Student: The target is an anti-sigma factor antagonist from Spirochaetota: MDLVIEEKNGEGCDIVALSGRLNGASAPEFKQRIRQIVEGGKSRLILDMAGVSFIDSSGLSALISGLKATREAGGFLRLASLGSQVAAVIKLMMLDRVFDVYADVTAAMP

The starting design is an antibody Fv: VH: EVQLVESGGGLVQPGGSLRLSCAASGFTFSDYVYHWVRQAPGKGLEWVAVINPAIDSTAYADSVKGRFTISADTSKNTAYLQMNSLRAEDTAVYYCARLDLGPSGIFDYWGQGTLVTVSS VL: DIQMTQSPSSLSASVGDRVTITCRASQDISSFLAWYQQKPGKAPKLLIYSASTLESGVPSRFSGSGSGTDFTLTISSLQPEDFATYYCQQIFNPLATFGQGTKVEIK

In silico complex, binder last:
Amino acid sequence: MDLVIEEKNGEGCDIVALSGRLNGASAPEFKQRIRQIVEGGKSRLILDMAGVSFIDSSGLSALISGLKATREAGGFLRLASLGSQVAAVIKLMMLDRVFDVYADVTAAMP
Amino acid sequence: EVQLVESGGGLVQPGGSLRLSCAASGFTFSDYVYHWVRQAPGKGLEWVAVINPAIDSTAYADSVKGRFTISADTSKNTAYLQMNSLRAEDTAVYYCARLDLGPSGIFDYWGQGTLVTVSS
Amino acid sequence: DIQMTQSPSSLSASVGDRVTITCRASQDISSFLAWYQQKPGKAPKLLIYSASTLESGVPSRFSGSGSGTDFTLTISSLQPEDFATYYCQQIFNPLATFGQGTKVEIK
Repeated sequence: MDLVIEEKNGEGCDIVALSGRLNGASAPEFKQRIRQIVEGGKSRLILDMAGVSFIDSSGLSALISGLKATREAGGFLRLASLGSQVAAVIKLMMLDRVFDVYADVTAAMP
Repeated sequence: EVQLVESGGGLVQPGGSLRLSCAASGFTFSDYVYHWVRQAPGKGLEWVAVINPAIDSTAYADSVKGRFTISADTSKNTAYLQMNSLRAEDTAVYYCARLDLGPSGIFDYWGQGTLVTVSS
Repeated sequence: DIQMTQSPSSLSASVGDRVTITCRASQDISSFLAWYQQKPGKAPKLLIYSASTLESGVPSRFSGSGSGTDFTLTISSLQPEDFATYYCQQIFNPLATFGQGTKVEIK
């Protein structure tokens, strides 16, 4: 039950591509990876979520933690390419009030 | 064990105030969204209010806007419903419910309910 | 607010009957609909989510169908423990409104 996290450089930002399930089992790895990226001086992040098939409460808490970490470092955390389950959950949690959500990575570029 | 326990219901006169509590245990409080749903005697379920404690975001039914305030204290694992300017039509059993995020969201756990009676 | 209208408001049926309850949403809610069962003095119990998916532990005689605006809950062979009030609920948005309920009574 795995989450694959791949980092790519973008124009004025970094793209973090996620594939799999973001849940209680994978949330710690995601949090750690975002922390490492931000501590390495990269605080302008786009999460490419095209490969994310499922997210639960633990996964959403991890996304909120990542948002806080990037903002505290003076950057941003943008969400792109949400699947239908993830988009529905974001809406139900009213997280569309705090996350910037984009149709795709290109649209999320600064 | 996941539990939600409502308290604070009682008899109150019209125009009065009550504060309901929903104490949560058995899970990480700020990972979930909490709703209040009420049911007048012999009537159906009516959604009242929602809070996401993690971002302090709220919404209300039109019938209670301006009179009720939902809030949360993460340090106490408790959601609250402050009810002001109470009216007879607010008489109901008040449930708190947790939103489970499965594929499309559901209210997976409900408290036992607490009765509010607004009567002169 | 999304209005949820259930039909009928009540019905009488015998054990073994097939029971059908309908729910109409005032706008397209895709498949973001849940069905609940409630017995007197108890909190509602989830039966169906995503319009057609049975919650764990719910008997297979319960089924849900529909998408968009028109939804149906079916009990294929009514059992004594199924006499209760049933509610649909939209979960398309956070203003999680309910239908007015359908009371299923023994004939």

How does it sit?

Tutor: Every structure and outcome here is predicted, and none is measured. H: and L: mark the binder's heavy and light chains, target residues have no prefix, and each chain is numbered sequentially.

The Fv covers a mostly helical surface with a hydrophobic stretch. H:Leu99 meets Leu92, H:Val33 and H:Leu101 meet Met93, H:Val50 and L:Pro94 meet Met94, and H:Ile55 lies against Leu95 and Val98. Hydrogen bonds link H:Asp31 to Ser61, H:Asn52 to the Met93 backbone, and both H:Ser57 and the H:Thr58 backbone to Arg97.

Student: What does L:F92Y in CDR-L3 do?

Tutor: Predicted binding is about the same, so the baseline stays. Both residues hydrogen-bond to Lys91 through their backbone, which needs no help from an added hydroxyl.

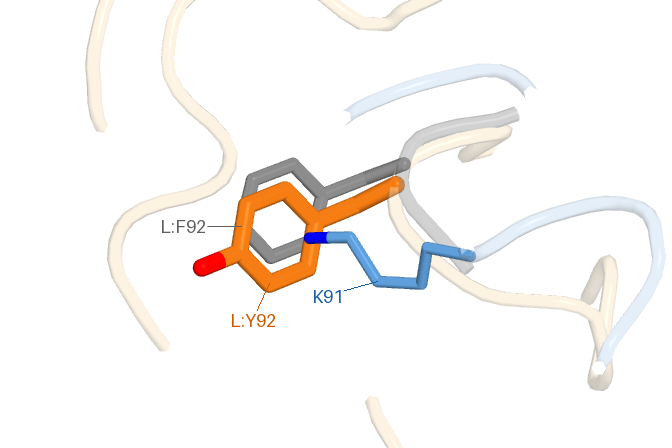
L:F92Y beside Lys91, with the old side chain gray, the new one orange and the target blue. Dashes in these pictures mark polar contacts in a single prediction; some don't hold up in repeat predictions, and the text doesn't count them.

Student: And H:N52F in CDR-H2?

Tutor: It is predicted to diminish binding greatly. Phenylalanine cannot make asparagine's hydrogen bond to the Met93 backbone, and its ring may be too bulky. That is inference, since the mutant cannot be placed reliably.

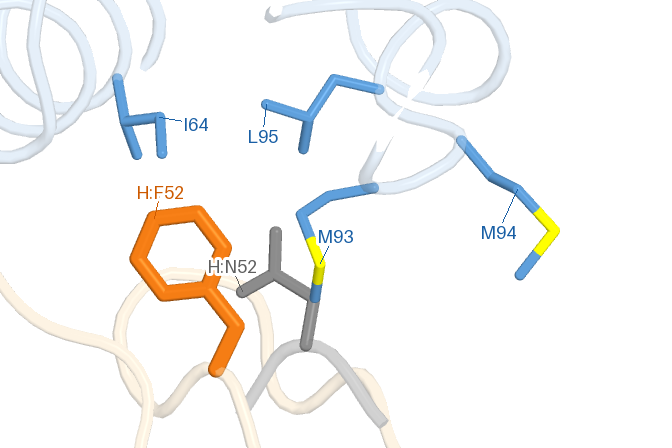
H:N52F with Ile64, Met93, Met94 and Leu95.

Student: How about H:G102D in CDR-H3?

Tutor: It comes out ahead in the prediction and becomes the baseline. Glycine only grazes Phe54, whereas aspartate rests against it. That may outweigh the nearby negative charge of Asp56 and the lost contact between H:Leu101 and Ser57.

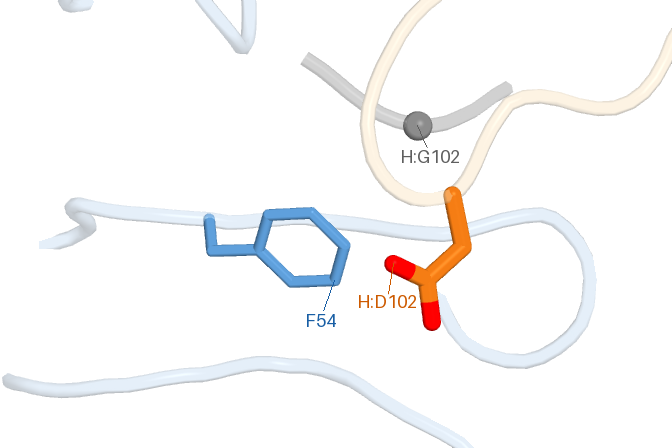
H:G102D beside Phe54.

Student: What of H:S57V/L:F32Y, in CDR-H2 and CDR-L1?

Tutor: The pair ties in silico and is not kept. Valine trades serine's hydrogen bond to Arg97 for packing and still touches Met94. Either light-chain ring lies against Ala88.

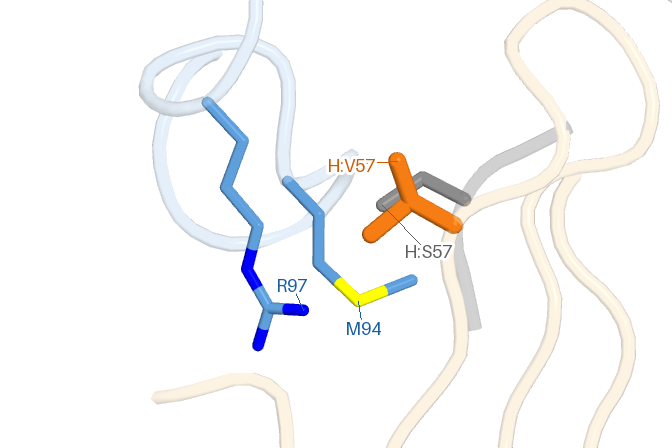
H:S57V with Met94 and Arg97.

Student: And H:V50Q/L:F92I?

Tutor: This mutant falls far behind in the prediction, with no trustworthy placement to inspect. Previously, H:Val50 in CDR-H2 touches Met94 and the L:Phe92 backbone bonds to Lys91. A longer, polar glutamine may suit the methionine poorly, but this pair alone cannot assign blame.

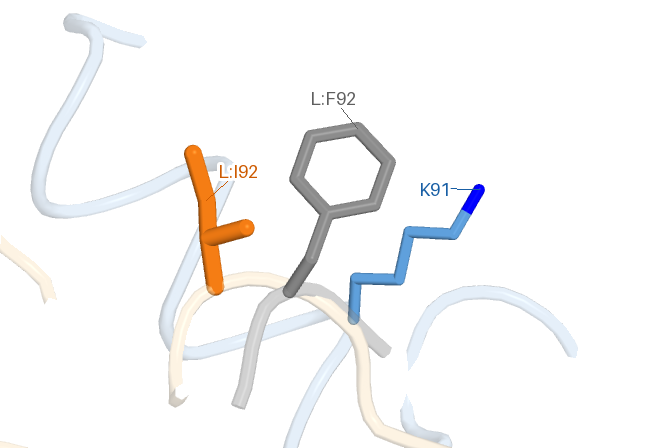
L:F92I beside Lys91.

Student: What happens with H:A54G in CDR-H2?

Tutor: It is computed to be unfavorable. Alanine brushes Ile64 and Lys68, while glycine holds no lasting contact. H:Ile55 gains Met94, but H:Thr58 loses its bond to Arg97, perhaps because glycine loosens the loop.

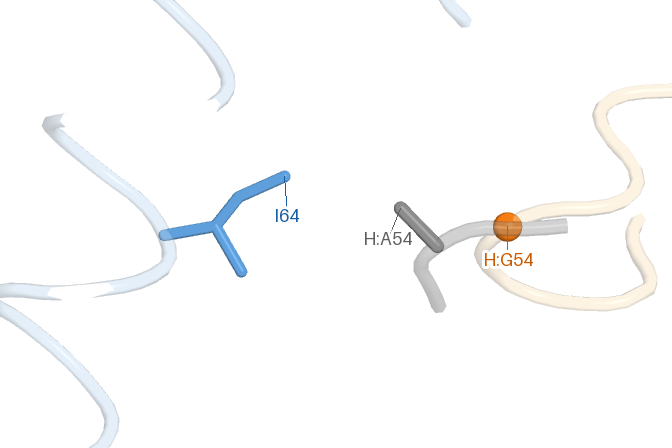
H:A54G near Ile64.

Student: And H:A59M/H:P103I, in CDR-H2 and CDR-H3?

Tutor: It underperforms in silico. Methionine reaches Met94 and Arg97, where alanine only skims the arginine. However, isoleucine loses proline's faint touch on Phe54, and H:Asp102 comes off that ring too. The loss in one loop may outweigh the gain in the other.

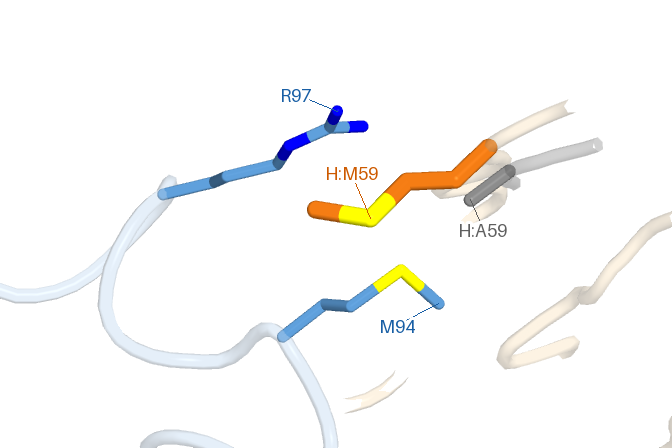
H:A59M with Met94 and Arg97.

Student: How does H:Y32W/H:G105I fare, in CDR-H1 and CDR-H3?

Tutor: The pair is predicted to diminish binding. Isoleucine meets Ala88, Val89 and Leu92, far more than glycine does, but H:Leu99 loses Leu92. Tryptophan scarcely reaches Ser57, where tyrosine rests, and the H:Asp31 backbone loses a bond to that serine. The added bulk may displace existing contacts.

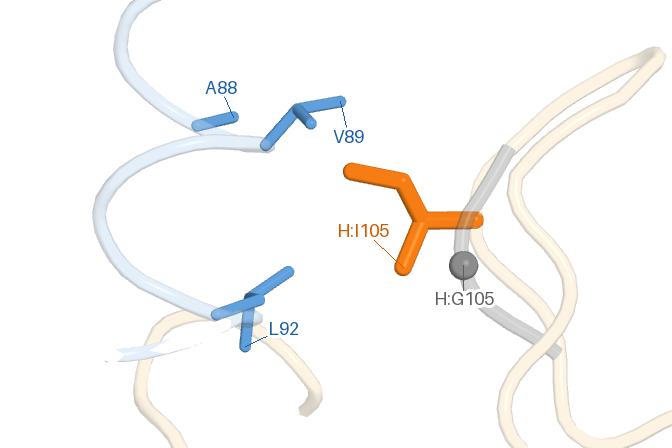
H:G105I with Ala88, Val89 and Leu92.

Student: What about H:S57A/H:L101V?

Tutor: It outperforms the baseline in silico, and both replacements carry forward. Alanine gives up the hydrogen bond to Arg97 but nestles against that residue and Met94. In CDR-H3, valine keeps leucine's contacts with Val89 and Met93 and adds Asp56. Compact nonpolar side chains seem to fit, though neither earns the credit alone.

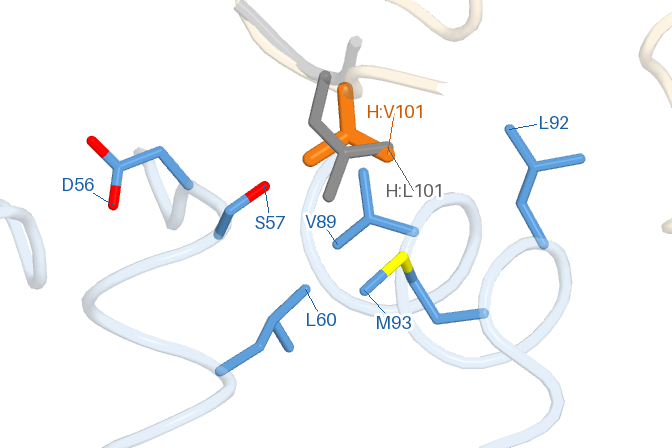
H:L101V with Asp56, Val89, Met93 and their neighbors.

Student: And H:D100R/H:D102M in CDR-H3?

Tutor: The prediction hardly moves, and the baseline stands. Arginine loses the hydrogen bond from H:Asp100 to Ser57. Methionine keeps Phe54, touches Asp56 without charge repulsion and reaches Gln85, while H:Asp31 gains a bond to Ser58. These effects may cancel.

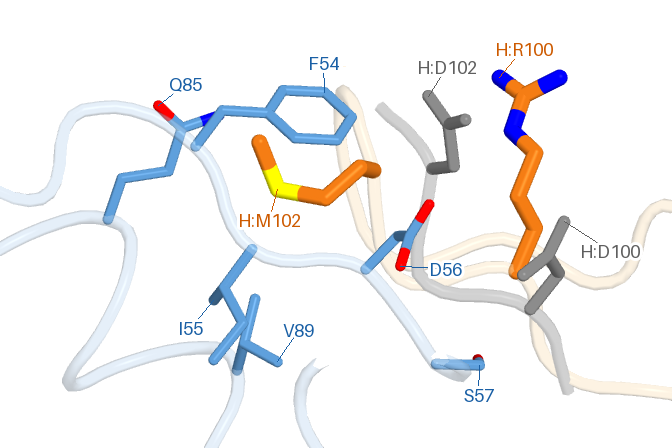
H:D100R/H:D102M with target residues including Phe54, Asp56, Ser57 and Gln85.

Student: What does H:A54G do on this baseline?

Tutor: It again comes out behind in the prediction. Only a glancing contact with Ile64 disappears, which explains little. Glycine's extra backbone freedom remains a plausible cause.

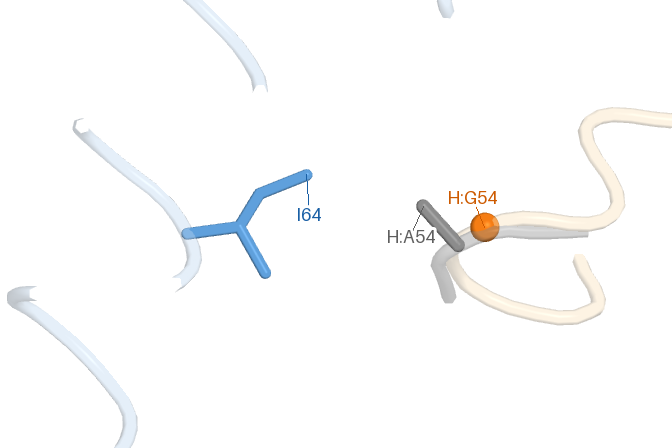
H:A54G beside Ile64.

Student: And H:A57N?

Tutor: That replacement is computed to be unfavorable. Asparagine still touches Met94 and bonds to its backbone, but alanine's packing against Arg97 goes, as does the bond from H:Thr58 to that arginine. The new hydrogen bond apparently does not repay those losses.

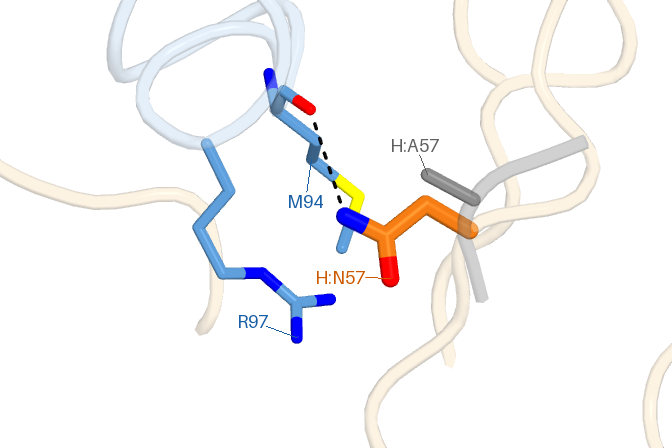
H:A57N with Met94 and Arg97.

Student: How about H:G105S/L:F92V?

Tutor: In silico, it underperforms. Serine sits more firmly against Leu92 than glycine does, but valine loses the backbone bond to Lys91 and only brushes Lys91 and Leu92. Either replacement could be responsible.

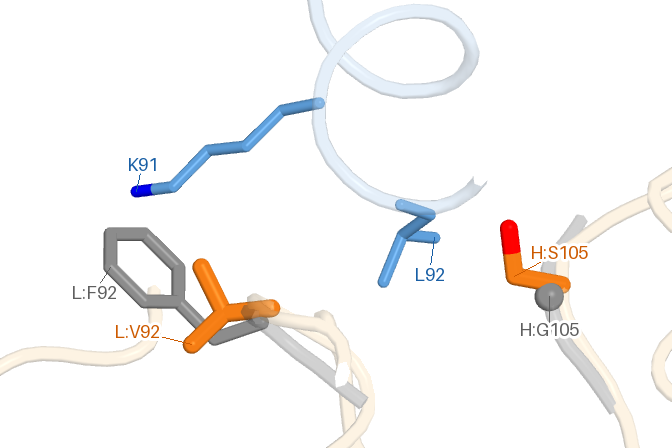
H:G105S/L:F92V with Lys91 and Leu92.

Student: And H:V33A/H:D102G?

Tutor: This is predicted to boost binding and becomes the baseline. Alanine in CDR-H1 retains Met93, and H:Val101 gains Leu92. The restored glycine gives up most contact with Phe54 but removes the negative charge beside Asp56. Since aspartate is favorable on the starting design, either its value depends on its neighbors or the alanine supplies the gain.

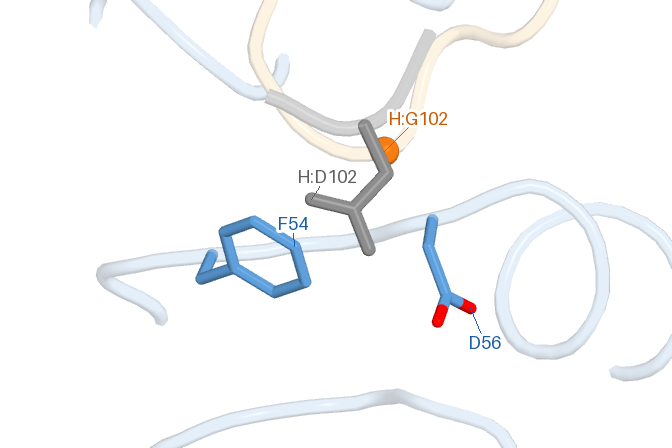
H:D102G with Phe54 and Asp56.

Student: What does H:P103N do?

Tutor: It is computed to be neutral and is not adopted. Proline only skims Phe54 and Gln85, so little seems lost when asparagine makes no stable contact.

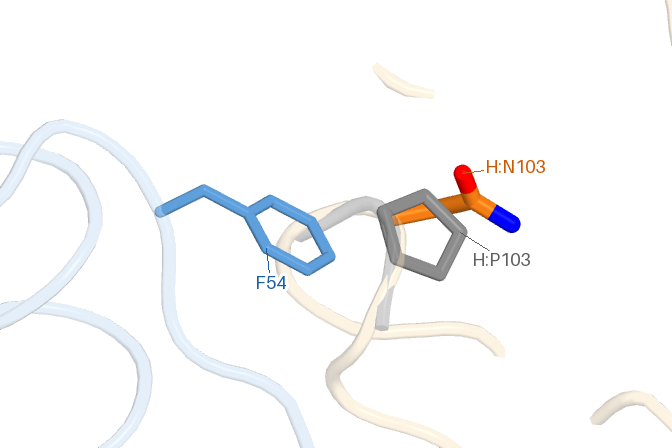
H:P103N near Phe54.

Student: And L:F92I by itself?

Tutor: It draws level in the prediction, leaving the baseline unchanged. The backbone bond to Lys91 goes, as does the contact of L:Pro94 with that lysine, while H:Asp100 and H:Val101 gain possibly compensating bonds to Ser57. This points to H:V50Q as the likelier problem in the earlier pair, although the baseline differs.

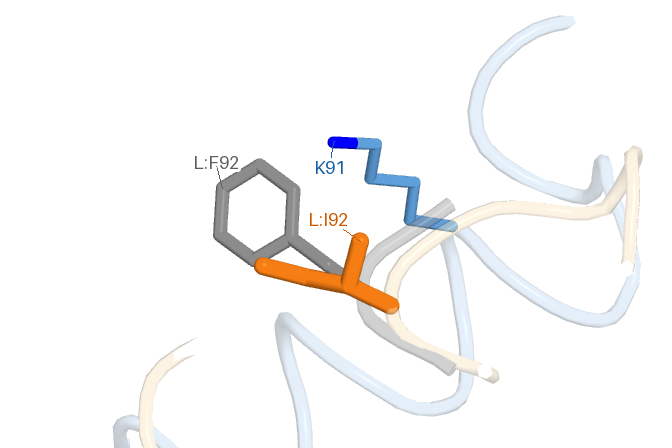
L:F92I next to Lys91.

Student: What about H:I55V/L:F32Y?

Tutor: Predicted binding is much the same, so neither is kept. Valine in CDR-H2 preserves contact with Leu95 and Val98 and adds Ile64, and tyrosine keeps Ala88. H:Asp100 and H:Val101 again bond to Ser57, with no evident net benefit.

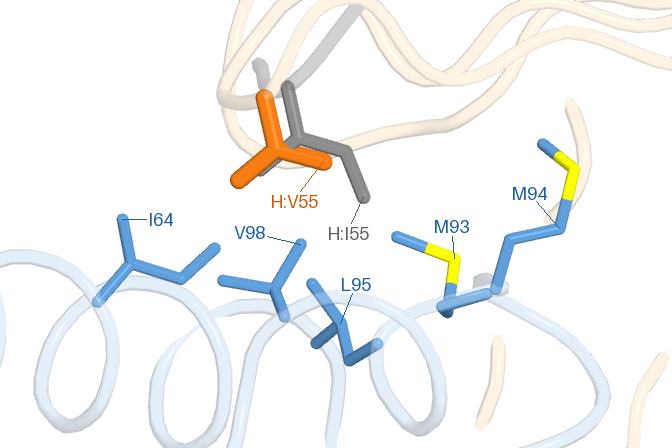
H:I55V with Ile64, Leu95, Val98 and their neighbors.

Student: And H:A33D/L:P94L?

Tutor: It underperforms severely in silico. Aspartate still touches Met93, probably at the cost of burying a charge against a nonpolar side chain. In CDR-L3, leucine keeps Met94 but loses proline's contacts with Lys91 and Leu92. H:Leu99 also leaves Leu92, and L:Phe92 loses its bond to Lys91. The two replacements' effects cannot be separated.

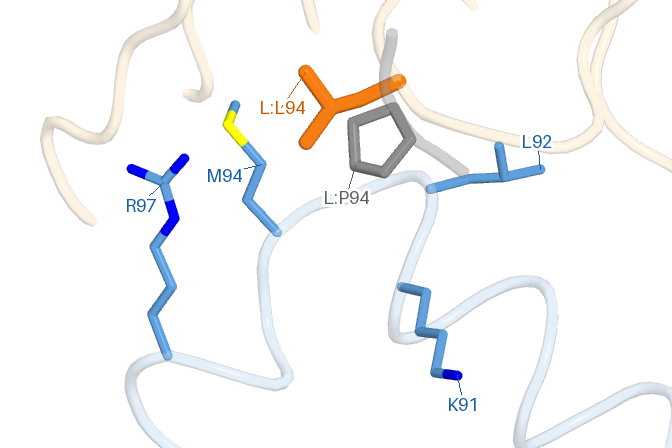
L:P94L with Lys91, Leu92, Met94 and Arg97.

Student: Which design is best overall?

Tutor: The one carrying H:V33A/H:S57A/H:L101V, which comes out far ahead of the start and has a confidently predicted interface: VH: EVQLVESGGGLVQPGGSLRLSCAASGFTFSDYAYHWVRQAPGKGLEWVAVINPAIDATAYADSVKGRFTISADTSKNTAYLQMNSLRAEDTAVYYCARLDVGPSGIFDYWGQGTLVTVSS VL: DIQMTQSPSSLSASVGDRVTITCRASQDISSFLAWYQQKPGKAPKLLIYSASTLESGVPSRFSGSGSGTDFTLTISSLQPEDFATYYCQQIFNPLATFGQGTKVEIK

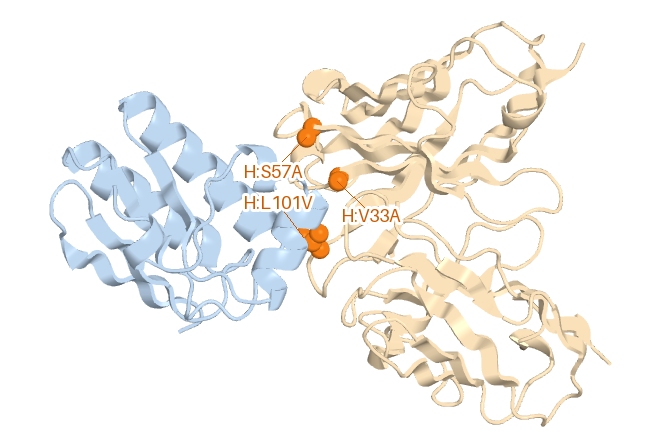
The final complex, with the target pale blue, the binder pale orange and the side chains that differ from the start as orange spheres.

Student: So what does this target want from a binder?

Tutor: The predictions favor compact nonpolar side chains against the stretch from Val89 to Val98. H:Ala33, H:Ala57 and H:Val101 cover it together with H:Val50, H:Leu99, L:Pro94 and isoleucine or valine at H:55. They also favor keeping the hydrogen bonds from H:Asn52 to the Met93 backbone and from the H:Thr58 backbone to Arg97. There is some latitude at L:32, L:92 and H:103, and the choice at H:102 may depend on context.

They disfavor phenylalanine at H:52, glycine at H:54 and asparagine at H:57. Paired replacements also warn, less certainly, against charge at H:33, polarity at H:50, bulk at H:32 or H:105, and losing L:Pro94. Extra contacts tend to bring no predicted benefit when they displace those already holding the interface.